# Shaping a minibinder for an NlpC/P60 domain

How does a small helical protein grip a surface where aromatic rings sit among acidic and basic side chains? Rings offer nonpolar area to cover, while charged groups and backbone amides need partners to replace any water they lose. This is the problem posed by a site on an NlpC/P60 domain-containing protein from Candidatus Woykebacteria.

The target sequence: MNRQEKTRKVVETAKKYLEVPYKRNAKFYEAPHFFNCSTFTRFVYEKIGKDLPKKAITQSMQGRKVKAKNIKIGDLVFIRGNRGYYNSQFPDGIGHVGIYVGENKIISARGRYKKVTEEKLKNYLKKEQFRVIKRFL

The 67-residue starting binder: SLEAALRLVEQDTGDYSDERRQILVAAAQLTPEQRRIYEELRRRGPAPAMEYLEDLVEQRAREAAQQ

All structures and binding outcomes here are computed, not measured. Each mutant is compared with the parent sequence, meaning the best design so far. The starting binder cannot be placed reliably on the target.

## The binder's fourth helix and first loop

Would you keep Y52→G, in the binder's fourth helix, or drop it? Drop it; predicted binding suffers. Glycine removes the ring and tends to loosen helices, but neither design docks convincingly, so no particular contact can be blamed.

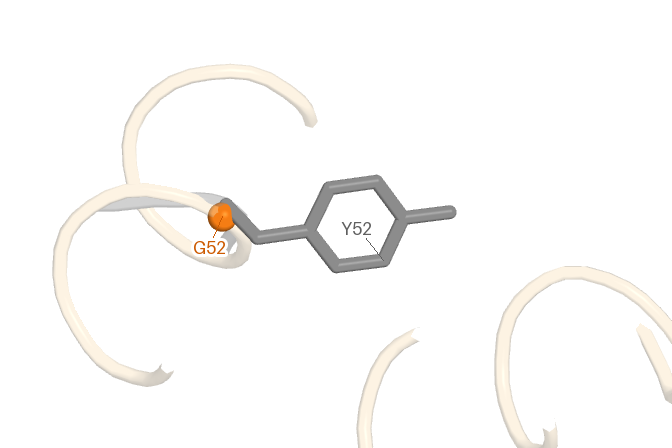
Y52→G, with the old binder overlaid on the new pose, shows the old side chain in gray and the new in orange, while target residues, blue in these close-ups, are too distant to appear. The close-ups each come from a single predicted structure, whose polar contacts are dashed; the description keeps to bonds found in a majority of the models.

Is Y52→L an upgrade? No, it is a predicted downgrade. Leucine suits a helix, so the two results together suggest that tyrosine itself is useful, although the binder's placement remains uncertain.

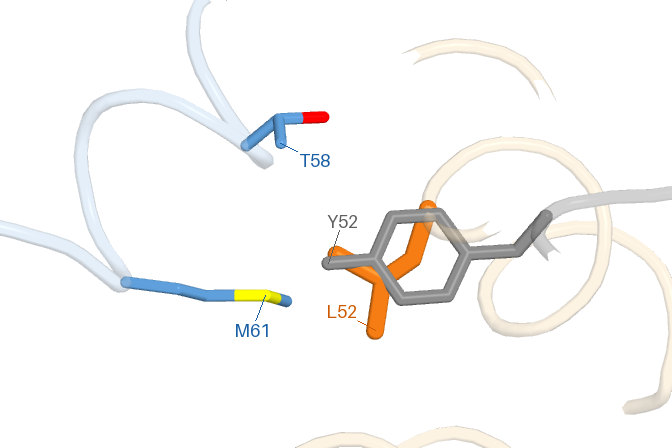
Y52→L is overlaid on the new pose, near target T58 and M61.

Does G14→V, in the binder's first loop, weaken binding? Yes, in the prediction it does. Valine adds bulk and restricts the backbone, but without a dependable pose the cause stays open.

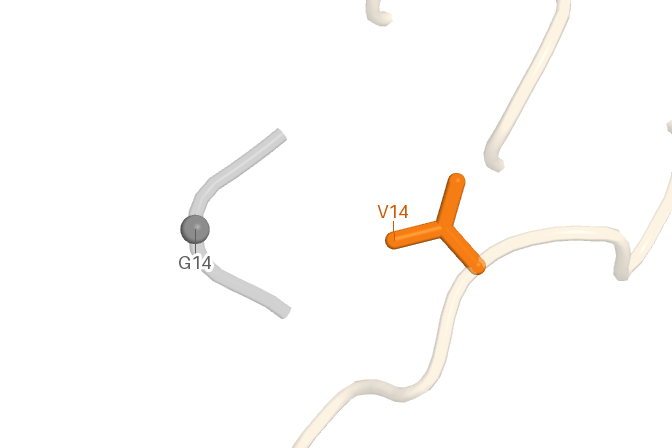
G14→V is overlaid on the new pose, with no target residue in range.

True or false: with D55→E in its fourth helix, the binder falls behind the parent sequence. True; it is expected to bind less well. The charge is unchanged and reaches one methylene farther, and again there are no trustworthy contacts to explain the loss.

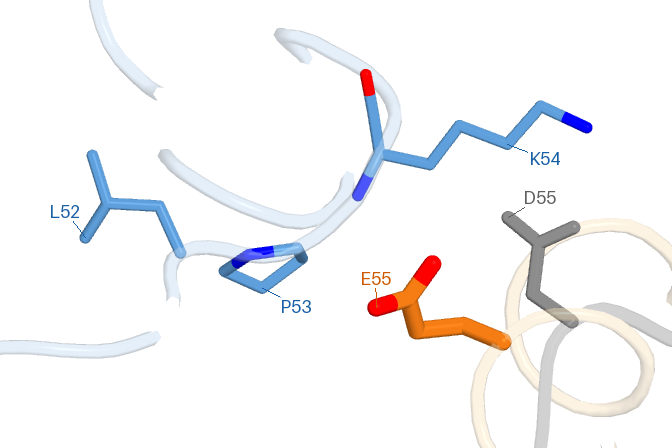
D55→E is overlaid on the new pose, beside target L52, P53 and K54.

Would you keep the first-loop substitution Y16→R? Keep it; predicted binding improves, and this mutant becomes the parent sequence. A defined pose now emerges, with binder R16 forming a salt bridge to target D51. The arginine also lies near the like-charged target R42, so the attraction plausibly outweighs some repulsion.

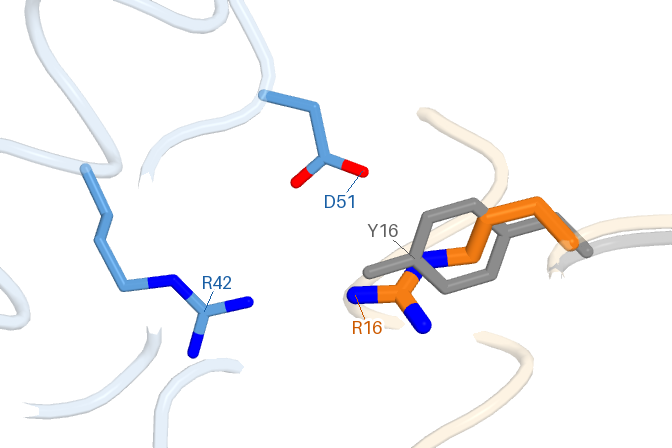
Y16→R is shown with target R42 and D51.

## The turn between the binder's third and fourth helices

Is R21→F/V25→I/G45→S/P48→A an upgrade? Yes, a computed upgrade, and all four substitutions carry forward. Binder positions 21 and 25, in the second helix, make no lasting target contact before or after. In the turn, S45 gains a hydrogen bond to target E46 that glycine lacked. A48 rests against target F28 and Y29 as proline did, and may suit the fourth helix better.

Meanwhile, binder R44 gives up its salt bridge with target E46, its packing against F43 and its hydrogen bond to the F28 backbone. No single substitution can take credit for the net gain.

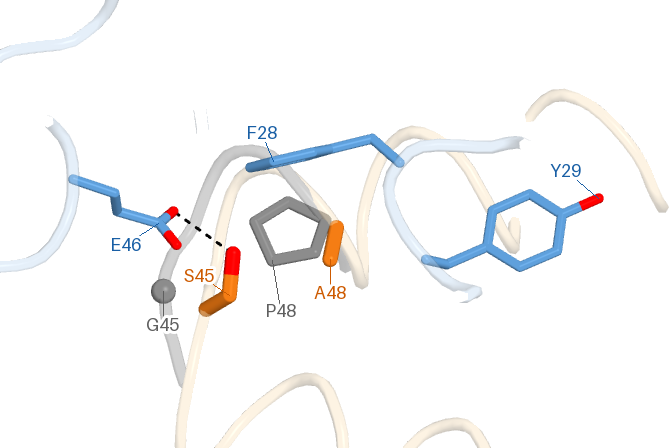
P48→A and G45→S are shown with target F28, Y29 and E46.

Does R44→F/S45→N weaken binding? Yes, the predicted loss is large, and the pose becomes uncertain. In the parent sequence, binder R44 hydrogen-bonds to the backbone of target A31, and binder S45 to target E46. Phenylalanine's side chain cannot donate such a bond, and asparagine has a different reach from serine. Either change could be responsible.

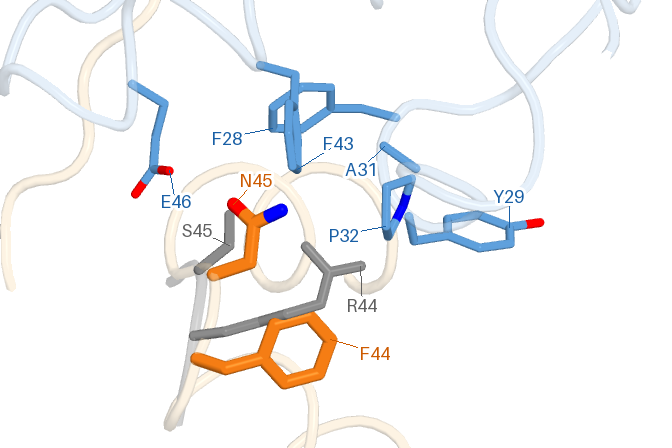
R44→F/S45→N is shown with target F28, Y29, A31, P32, F43 and E46.

## The first loop and the helical face

True or false: making G14→V in the present parent sequence costs binding. False; predicted binding improves, and valine stays. Where glycine made no persistent contact, binder V14 nestles against target D51, L52 and P53. Nearby, binder D12 trades its salt bridge with target K54 for a hydrogen bond to that residue's backbone and packing against P53 and K54.

The same substitution hurts in the starting sequence. A reasonable inference is that valine pays off only once other residues hold the loop beside the target.

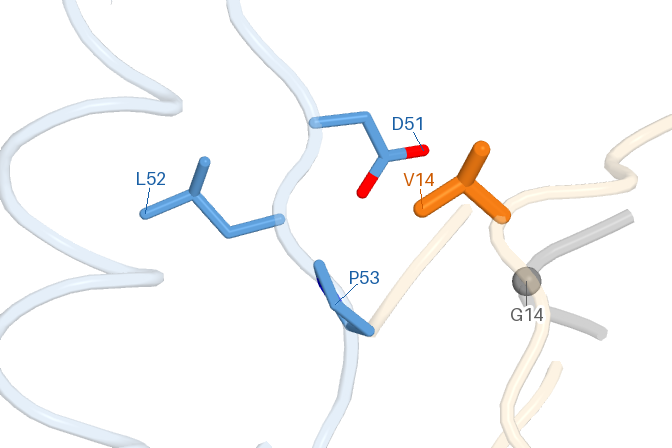
G14→V is overlaid on the new pose, beside target D51, L52 and P53.

Would you keep V14→Y/E51→L/Y52→W/D55→I or drop it? Drop it; predicted binding suffers badly, and no reliable pose remains. In the parent sequence, binder E51 pairs with target R42, hydrogen-bonds to the F28 backbone and lies against F28 and Y29. Binder D55 pairs with target K27 and hydrogen-bonds to Y29.

Leucine and isoleucine cannot supply those polar interactions. The larger rings may also fit poorly where binder V14 meets the target loop and binder Y52 meets target Y29, but the four effects cannot be separated.

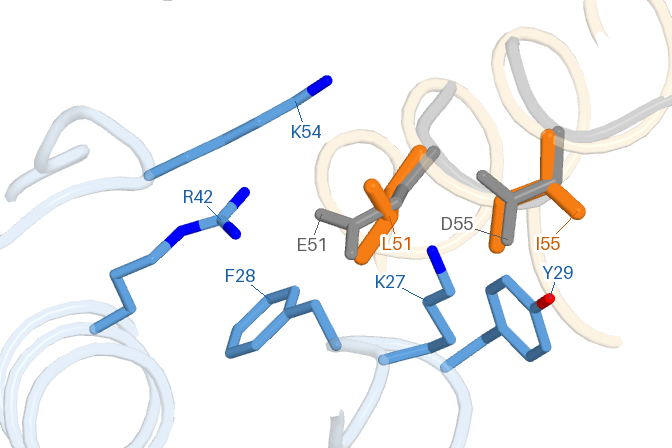
E51→L and D55→I are overlaid on the earlier pose, with target K27, F28, Y29, R42 and K54.

Is D12→Y an upgrade? No, it is a steep predicted downgrade. Binder D12 hydrogen-bonds to target T58 and the backbone of K54 and K55, while fitting against P53, K54 and T58. Tyrosine keeps no stable contact, and binder V14 loses its packing too. This lone substitution suggests that the small carboxylate anchors this stretch of loop.

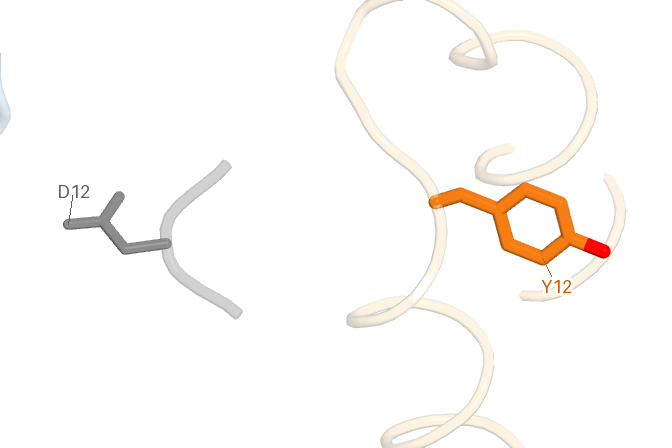
D12→Y is overlaid on the new pose, with no target residue near enough to draw.

Does V14→T/L41→R/E51→D/E54→R weaken binding? Yes, modelled binding drops sharply, and the binder's position is no longer clear. Threonine makes the loop's packing residue more polar, and arginine puts a charge where binder L41 touches target Y29. Aspartate shortens the acid that reaches target R42, while reversing the charge of binder E54 removes a salt-bridge partner for target K54. Any of these could contribute.

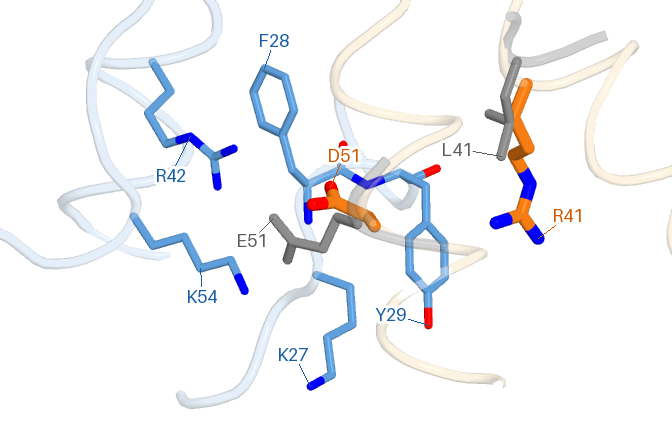
E51→D and L41→R are overlaid on the earlier pose, with target K27, F28, Y29, R42 and K54.

True or false: with D12→E/L41→H, the binder no longer matches the parent sequence. True; it is predicted to bind far less well. Binder H41 still meets target Y29, but binder E12 only grazes target K55 and T58, and binder V14 loses target L52 and P53. Glutamate may be too long for aspartate's hydrogen-bond network, although histidine could share the blame.

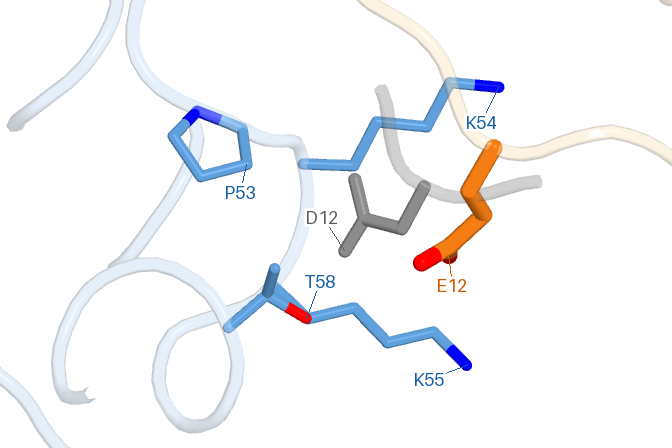
D12→E is shown with target P53, K54, K55 and T58.

## Around the target's aromatic pair

Would you keep A47→T/D55→E? Drop it; computed binding is much poorer. Binder T47 touches target F28 as alanine did. Binder E55 retains the salt bridge to target K27, but loses the packing against K27 and Y29 and the hydrogen bond to Y29. Charge alone seems insufficient here, consistent with the earlier D55→E mutant, though branched threonine may also strain the helix.

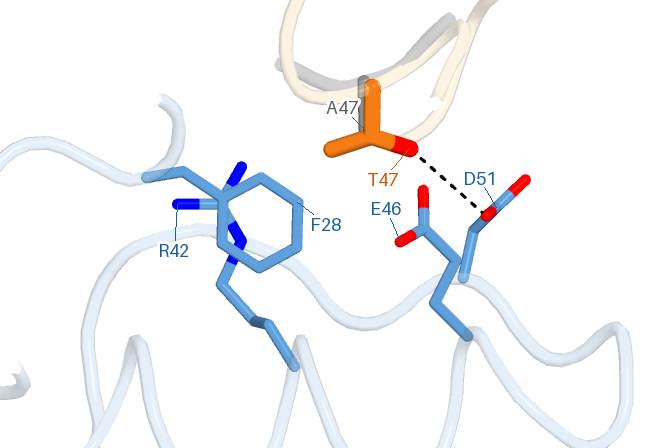
A47→T is shown with target F28, R42, E46 and D51.

Is V9→A/L41→I an upgrade? Yes, predicted binding improves, and both substitutions join the parent sequence. Binder position 9, in the first helix, only brushes target K54 either way. I41, in the third, sits against target Y29 as leucine did, while binder R44 gains a hydrogen bond to the Y29 backbone. A subtle repacking may bring that bond within reach, but neither substitution is tested alone.

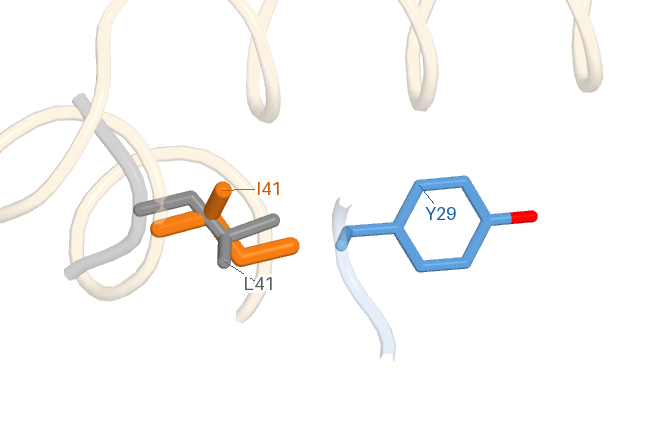
L41→I is shown with target Y29.

## The charged residues on either side

Does E54→D weaken binding? Yes, according to the prediction. Both acids form a salt bridge from the binder's fourth helix to target K54, so the contacts leave the difference unexplained. Aspartate's lower preference for helices is one possibility.

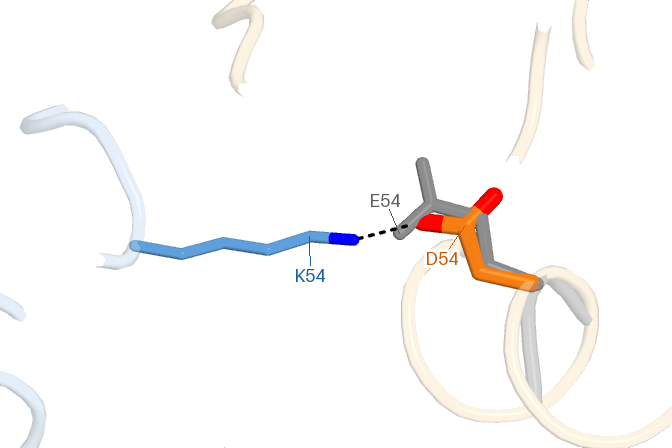
E54→D is shown with target K54.

True or false: V14→P/S45→R binds less well than the parent sequence. True, by a wide predicted margin. Binder P14 touches target D51 but loses L52 and P53. Binder R45 replaces serine's hydrogen bond to target E46 with a salt bridge, lies against F43 and E46, and bonds to the backbone of F28 and A31. The backbone of binder A9 also gains a bond to target K54.

However, binder R44 loses its bonds to the backbone of target Y29 and A31, and binder A47 leaves target F28. The new contacts apparently fail to repay those displaced, and either substitution may be at fault.

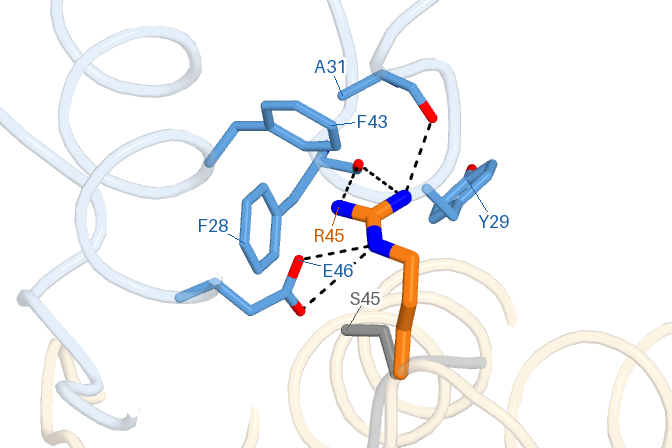
S45→R is shown with target F28, Y29, A31, F43 and E46.

## The whole interface

The best design carries V9→A/G14→V/Y16→R/R21→F/V25→I/L41→I/G45→S/P48→A. It is predicted to bind far better than the start, with a confidently modelled interface.

Its sequence: SLEAALRLAEQDTVDRSDERFQILIAAAQLTPEQRRIYEEIRRRSPAAAMEYLEDLVEQRAREAAQQ

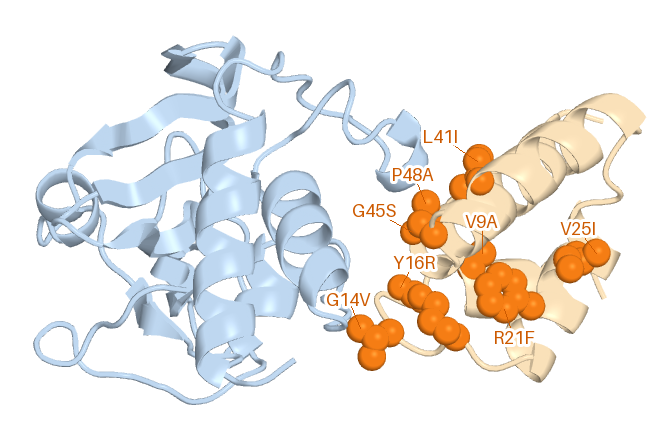
The final complex shows the target in pale blue and the binder in pale orange, with side chains that differ from the start as orange spheres.

What, then, does this target want? In the binder's first loop, the predictions favor a short acid at 12 for target T58 and the K54 and K55 backbone, a compact hydrophobe at 14 once the loop is positioned, and arginine at 16 opposite target D51.

Around target F28 and Y29, they favor packing from binder I41, A47, A48 and Y52, bordered by hydrogen-bond donors: R44 for the target backbone and S45 for target E46. Binder acids E51, E54 and D55 complement target R42, K54 and K27, respectively.

The predictions argue against enlarging binder position 12, removing the ring at 52, or stripping the fourth helix of its acids, though that last warning rests on combined substitutions. Even swapping aspartate and glutamate calls for caution, since every mutant containing such a swap is predicted to bind less well.